The target is a DUF5071 domain-containing protein from Pseudomonadota, and the sequence used may represent a single domain of it. The binding site lies toward its N-terminus, where helices and loops place charged side chains beside a patch of leucine and alanine. The binder is a 114-residue nanobody (VHH).

Target sequence: MRSDLAALLPKDKMDTERAKAIIALNHAEVEPLLPALLEWMQDINWPVAQVLQPFLARVGRPLAPHVRNVLETDDDVWKGWVLRHIVAESPELQAMLGGDIERLANHPTPGERAEELDILAKELLA

Starting nanobody: QVQLQESGGGLVQAGGSLRLSCAASGSISDIYGMGWYRQAPGKQREFVAISVGKYLVYAGSVKGRFTISRDNAKNTVYLQMNSLEPEDTAVYYCNVEQDDDDYWGQGTQVTVSA

Folding the sequences together gives this model.
Amino acid sequence: MRSDLAALLPKDKMDTERAKAIIALNHAEVEPLLPALLEWMQDINWPVAQVLQPFLARVGRPLAPHVRNVLETDDDVWKGWVLRHIVAESPELQAMLGGDIERLANHPTPGERAEELDILAKELLA
Amino acid sequence: QVQLQESGGGLVQAGGSLRLSCAASGSISDIYGMGWYRQAPGKQREFVAISVGKYLVYAGSVKGRFTISRDNAKNTVYLQMNSLEPEDTAVYYCNVEQDDDDYWGQGTQVTVSA
């Protein structure tokens, strides 16, 4: 992402008016920001996360590589918020991330199991 | 270190206009973003507008009434505020982003009377 574009992002978890303005941008303008917007989903209870969640759930295919990157981190709580509030609400992401969801269902790490991501993944595959 | 000086605040009747200015000085390199936040008494500071490159981004409550612009030669950002409403009453803060740091002005009071 261009370093000057980082200045568009919300300044903190309370900067909800900035978040609303960002998700109103056209698709070409918002796509470079998607990985950074997913970082605000690290806690669904953040006011910014509440603003961003419905938008991110509707993005579909462009979000898939960035969700995959989240699933490859060690932040199992973050994975859980993204799966429950974005992937679960997006048939397009479920289709594109089928292999990643299958791995979570059948071969979770201990941390992923502790967050019940295997149970959630099995529900998504049903 | 970057220093910010706001000006242009004041008292105005509803429906009126004001123009805010903010000049950046000091250790200036590549300023990525220049913009405005505001804080009303007893409320949290909220985003108003920002200019980043060709992007001009506005809070929904001010879109269509406020216009942000920059003069990069003077490292100055402006906020033209039209059709002011009592709900716009707040201290307006200039914000500049440079080198992964945020810089904030001391604020200028805008008061819109009914």

Residues are numbered sequentially along each chain, not by an antibody convention. All structures and binding effects are model predictions, and experiments might show otherwise.

At the start, the binder's CDR2 covers the target's nonpolar patch, its framework meets target Asp15, Glu17 and Arg18, and its CDR3 gathers around target Lys11. Each round makes one replacement in the template, the best design so far, and compares the result with it.

## Round 1: V52Y

Scoring of V52Y places its predicted binding far below the template's. Val52, in the binder's CDR2, rests against target Asp4, Ala7 and Leu8, whereas the tyrosine variant cannot be placed reliably. A space suited to a short, branched side chain probably has no room for an aromatic ring.

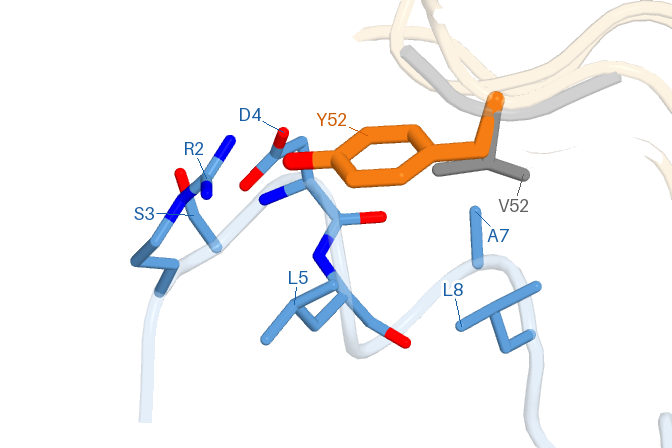
V52Y overlaid on the template's pose near target Asp4, Ala7 and Leu8, with the old side chain gray, the new one orange and target residues blue. Each close-up shows one of several predicted models, with close polar atoms joined by dashes; the discussion ignores those that don't recur across predictions.

## Round 2: D100E

The predicted effect of D100E on binding is roughly neutral. Neither aspartate nor glutamate at this CDR3 position keeps a steady contact with the target, so the extra methylene group seems to matter little here. The template is unchanged.

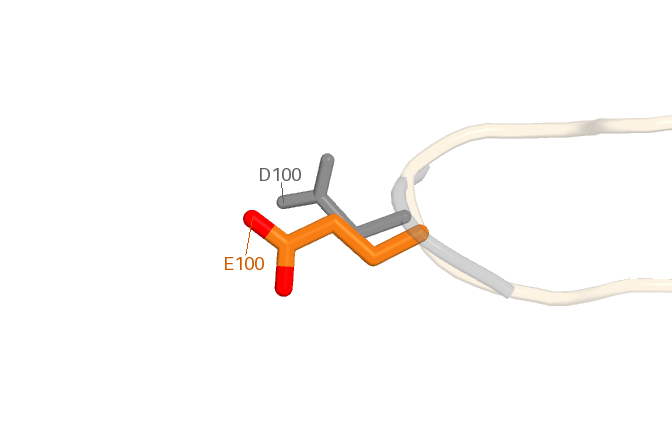
D100E, with no target residue close enough to be drawn.

## Round 3: Y32H

With Y32H, the binder's computed affinity falls. Tyr32 in CDR1 lies against target Ser3 and Asp4, while the smaller histidine touches only Ser3. Losing the Asp4 contact may contribute in this template, and the replacement is set aside.

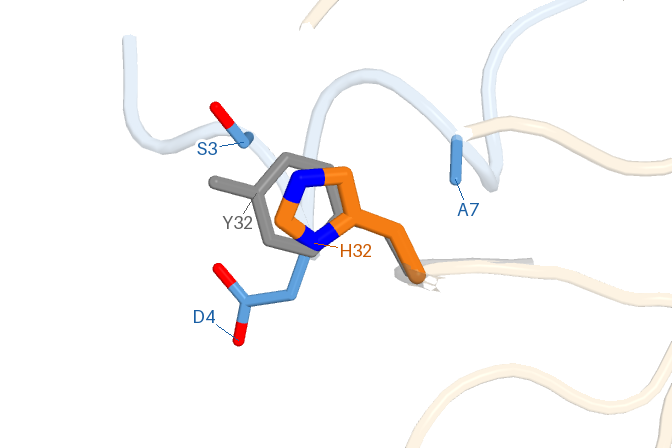
Y32H beside target Ser3, Asp4 and Ala7.

## Round 4: G33Y

G33Y ranks far below the template in predicted binding. Gly33 in CDR1 only grazes target Ala7, and with tyrosine there the model finds no dependable binding arrangement. Glycine has no side chain, so it may permit a close approach that a large ring obstructs.

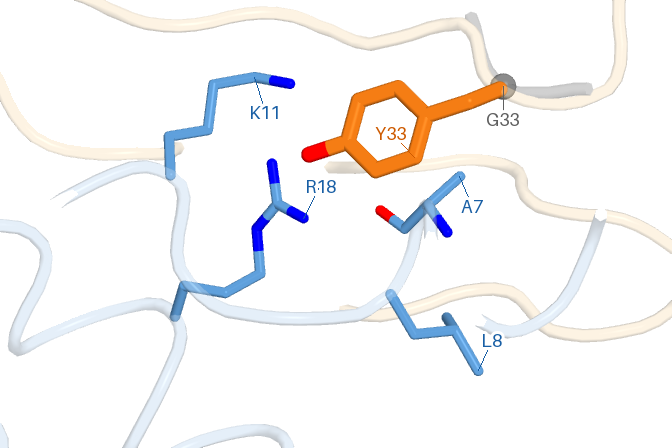
G33Y overlaid on the template's pose, with target Ala7, Leu8, Lys11 and Arg18.

## Round 5: E97Y

The modelled effect of E97Y on binding is strongly negative. Glu97 in CDR3 contacts target Ala7 and forms a salt bridge with Lys11. Tyrosine removes the charge and adds bulk, either of which could explain why the variant's placement becomes uncertain.

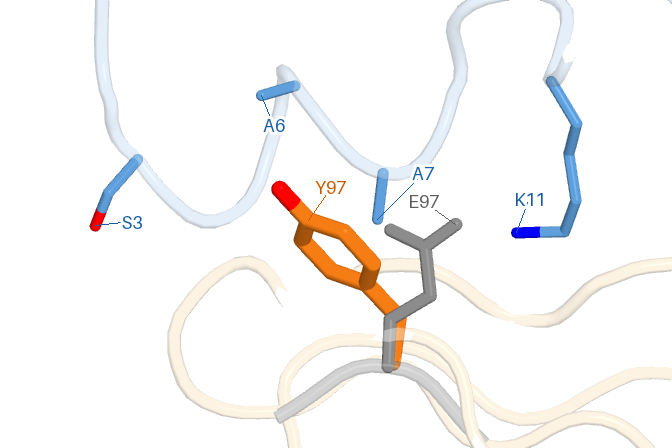
E97Y overlaid on the template's pose, with target Ser3, Ala6, Ala7 and Lys11.

## Round 6: I50D

When I50D is introduced, predicted affinity rises. Ile50 in CDR2 simply leans against target Arg18, whereas aspartate forms a salt bridge with it. A short acidic side chain appears to complement the arginine's positive guanidinium group better than a hydrocarbon does. The I50D variant becomes the template.

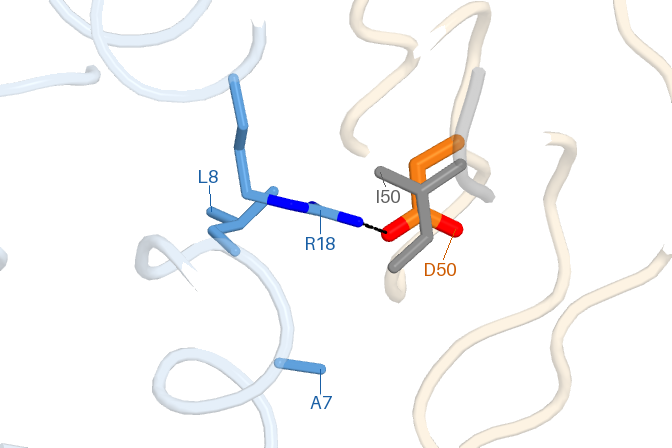
I50D with target Ala7, Leu8 and Arg18.

## Round 7: E97W

Scoring puts E97W far behind the new template in predicted binding. The binder's Glu97 again gives up its Ala7 contact and its salt bridge to target Lys11, and no reliable complex emerges. Two aromatics now behave alike here, suggesting that a ring cannot stand in for the flexible acid.

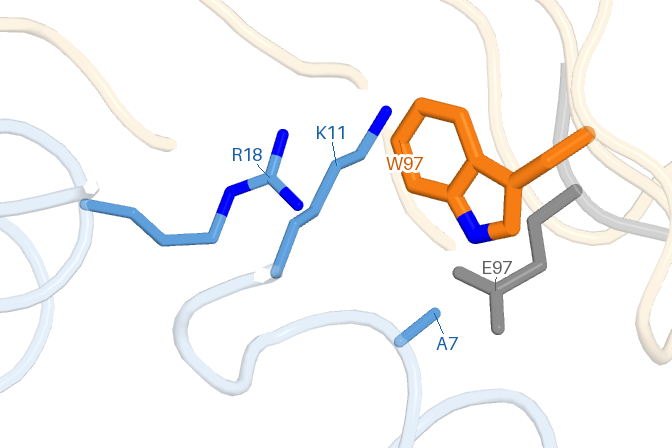
E97W with target Ala7, Lys11 and Arg18.

## Round 8: Y55L

Y55L has a large negative effect on computed binding. Tyr55 in CDR2 lies against target Leu5 and Glu29, and the leucine variant has no well-defined position on the target. Although leucine is hydrophobic, it probably lacks the reach and flat surface needed to span these residues.

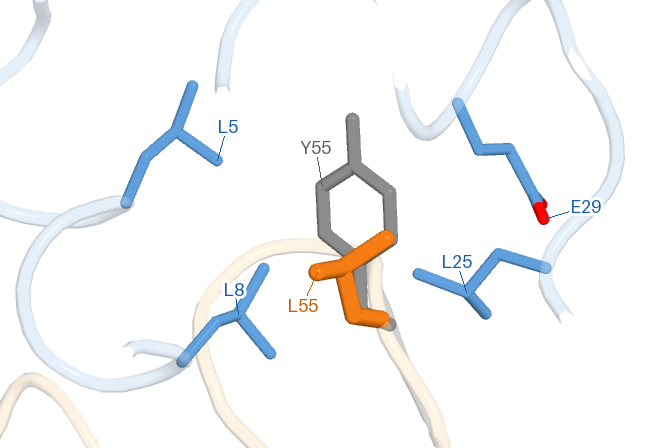
Y55L overlaid on the template's pose, with target Leu5, Leu8, Leu25 and Glu29.

## Round 9: D102W

With D102W, expected affinity drops sharply. Asp102 in CDR3 sits against target Lys11 and supplies a second salt bridge to it, but the tryptophan variant cannot be positioned with confidence. As at position 97, exchanging an acid for a bulky ring appears to disrupt the charge pairing around this lysine.

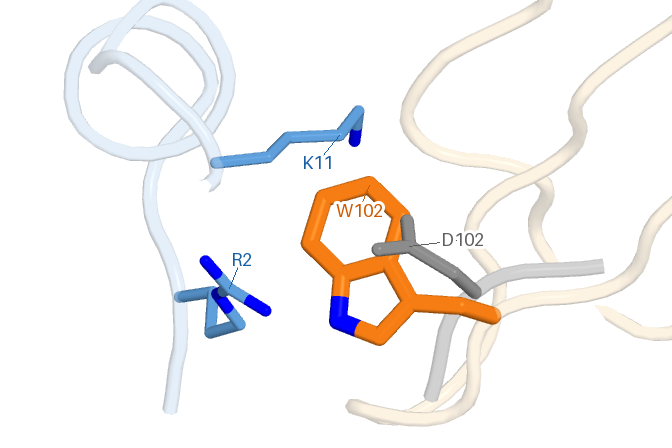
D102W with target Arg2 and Lys11.

## Round 10: D50F

D50F falls far short of the template in predicted binding. Phenylalanine removes the salt bridge between binder Asp50 and target Arg18, and the model no longer settles on a complex. Because uncharged isoleucine is tolerated here in the starting design, the ring's size or shape probably matters along with the lost charge.

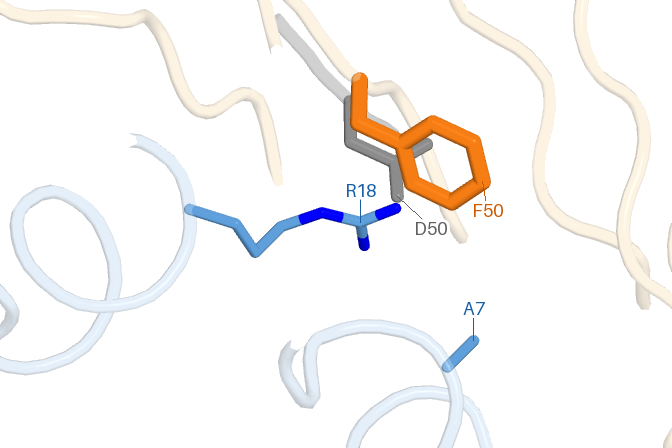
D50F with target Ala7 and Arg18.

## Round 11: D50Y

The predicted effect of D50Y is strongly negative. Tyrosine likewise sacrifices the binder's salt bridge from position 50 to target Arg18 and leaves the binding geometry unresolved. Its hydroxyl can form hydrogen bonds, but apparently does not compensate for a bulky, neutral ring.

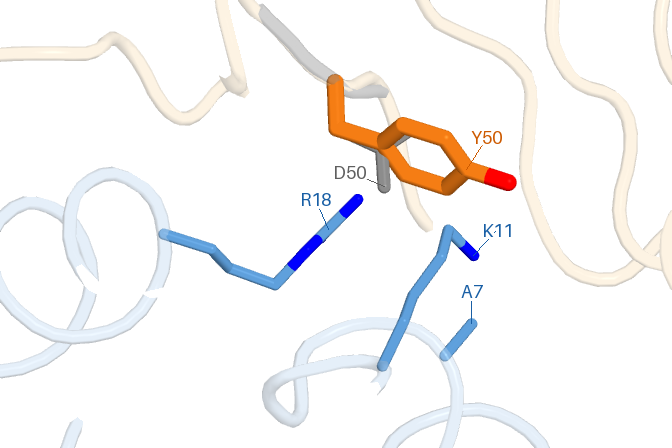
D50Y overlaid on the template's pose, with target Ala7, Lys11 and Arg18.

## Round 12: V57A

On making V57A, modelled affinity falls steeply. Val57 in CDR2 touches target Ala21, and the alanine variant yields no trustworthy placement. Removing two methyl groups may leave a gap at the edge of the nonpolar patch. The template still carries only I50D.

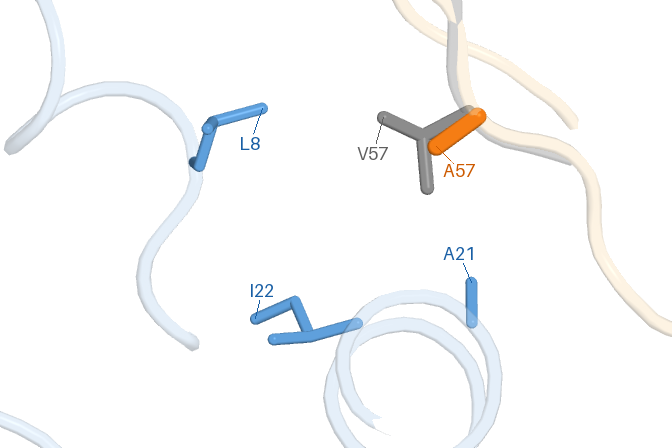
V57A overlaid on the template's pose, with target Leu8, Ala21 and Ile22.

## Round 13: Y32H

Scoring of Y32H, now alongside Asp50, places it above the template in predicted binding. Binder Tyr32 touches target Asp4, while histidine touches Ser3 instead. Elsewhere, binder Glu46 is no longer close to the like-charged target Glu17, and binder Phe47 and Val57 lose contact with target Ala21.

A small shift that relieves repulsion could explain the gain. The contrast with round 3 shows that the same replacement can fare differently in another template. Y32H is carried forward with I50D.

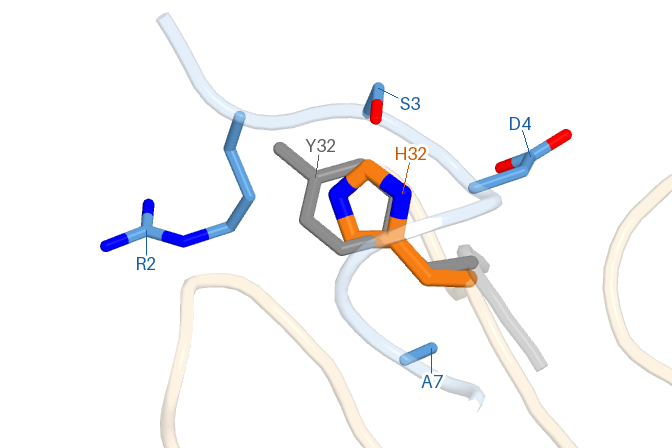
Y32H with target Arg2, Ser3, Asp4 and Ala7.

## Round 14: D100E

The computed effect of D100E on this template is strongly negative. Binder Asp100 has no steady target contact, whereas glutamate reaches target Arg2, though without a salt bridge. The contacts do not explain the loss, which is absent in round 2. An added contact is thus no guarantee of improvement.

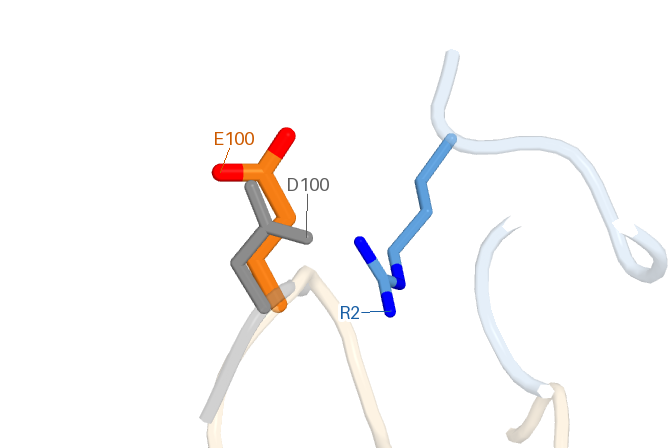
D100E beside target Arg2.

## Round 15: V52E

With V52E, predicted affinity declines sharply. Binder Val52 contacts target Asp4, Ala7 and Leu8, and the glutamate variant finds no reliable fit. It would bring a negative charge next to an acid and two nonpolar residues. Together with V52Y, this suggests that the position needs a compact, uncharged side chain.

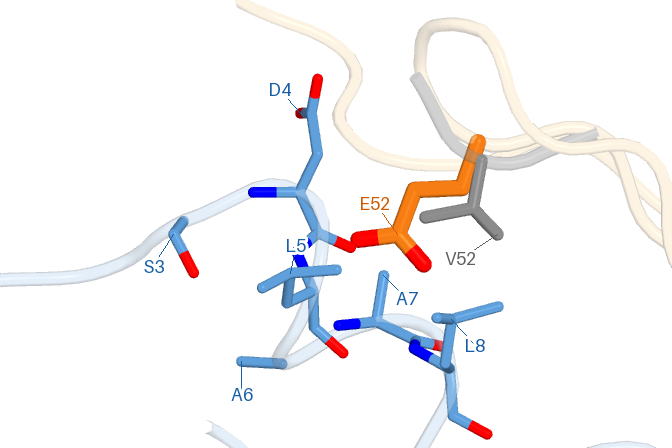
V52E overlaid on the template's pose, with target Ser3 through Leu8.

## Round 16: D50Y

D50Y, retested with His32 present, again ranks far below the template in predicted binding. Binder Asp50 both lies against target Arg18 and pairs with its charge, while tyrosine leaves the complex poorly defined. The preference for the small acid holds in both templates.

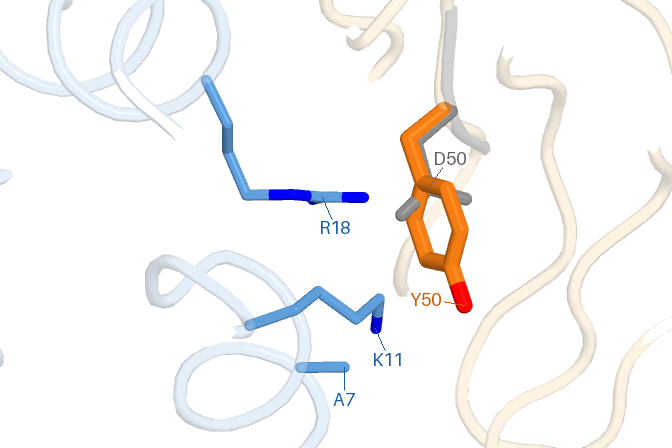
D50Y overlaid on the template's pose near target Ala7, Lys11 and Arg18.

## Round 17: Y58E

The modelled effect of Y58E on binding is negative. Tyrosine and glutamate at this CDR2 position both only brush target Ala21, so direct contacts do not account for the decline. Tyr58 is retained.

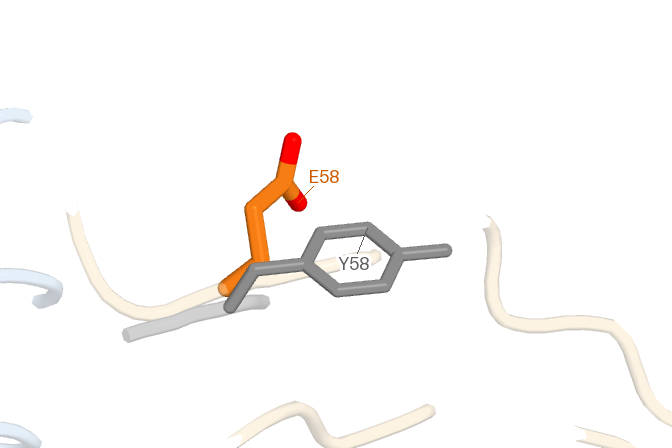
Y58E, with no target residue near enough to appear.

## Round 18: N95I

With N95I, the binder's predicted affinity rises. Asn95 in CDR3 hydrogen-bonds to target Lys11, whereas isoleucine nestles against that residue. Lysine has a long hydrocarbon stem, and covering it may be worth more than the hydrogen bond when nearby acids already pair with the charged tip.

Other contacts shift too. Binder His32 gains a hydrogen bond to the backbone of target Arg2 and a contact with Ala7. Binder Tyr37 trades packing against Lys11 for packing against Arg18, and Val52 loses Ala7. N95I joins the template.

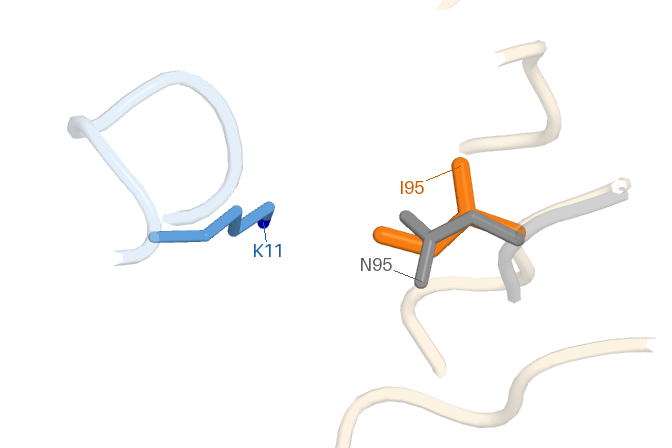
N95I beside target Lys11.

## Round 19: D99I

Scoring of D99I places it below the template in predicted binding. Asp99 in CDR3 touches target Met1 and hydrogen-bonds through its backbone to Arg2, and isoleucine keeps only the Met1 contact. Binder Asp100 also loses Met1, while Val52 regains target Ala7. The branched side chain may alter the loop enough to loosen its hold on the target's N-terminus, and it is not adopted.

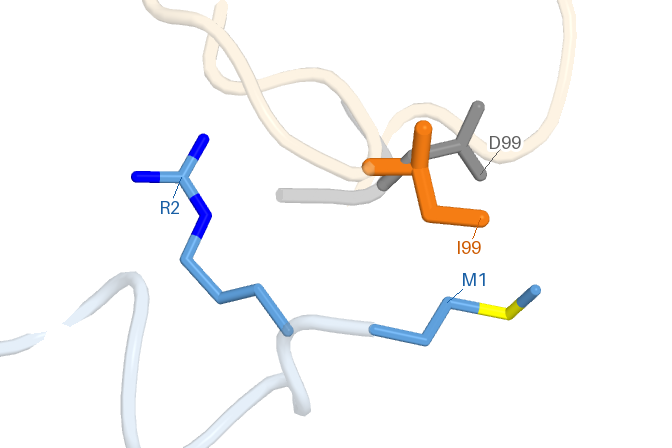
D99I with target Met1 and Arg2.

## Final design

The best design overall carries Y32H, I50D and N95I. Its predicted binding is far better than that of the starting nanobody, and its interface is modelled with confidence.

Final sequence: QVQLQESGGGLVQAGGSLRLSCAASGSISDIHGMGWYRQAPGKQREFVADSVGKYLVYAGSVKGRFTISRDNAKNTVYLQMNSLEPEDTAVYYCIVEQDDDDYWGQGTQVTVSA

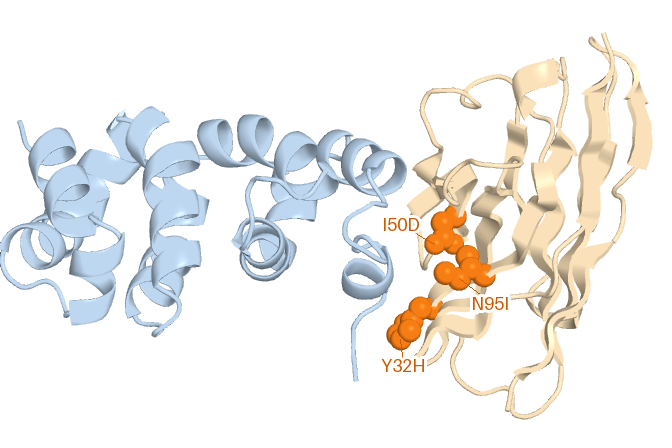
The final complex, with the target pale blue, the binder pale orange and side chains that differ from the start as orange spheres.

## What the target favors

The predictions favor acids facing the target's basic residues. Binder Asp50 pairs with Arg18, Glu97 with Lys11 and Arg18, and Asp102 with Arg2 and Lys11. Around these pairs, binder Ile95 lies against Lys11, Tyr37 hydrogen-bonds to Asp15 and Arg18, and Phe47 covers Glu17 and Arg18, although the last two binder positions are not varied.

On the nonpolar patch, the model prefers closely fitted side chains: valine at binder positions 52 and 57, both touching target Leu8, and tyrosine at 55, spanning Leu5, Leu8, Leu25 and Glu29. At the target's N-terminus, it favors binder His32, once Asp50 is present, and aspartates at 99 and 100.

The predictions argue against large aromatics at binder positions 33, 50, 52, 97 and 102, an acid at 52 or 58, and smaller side chains at 55 and 57. They also favor retesting replacements as the template changes, since an effect in one background need not hold in the next.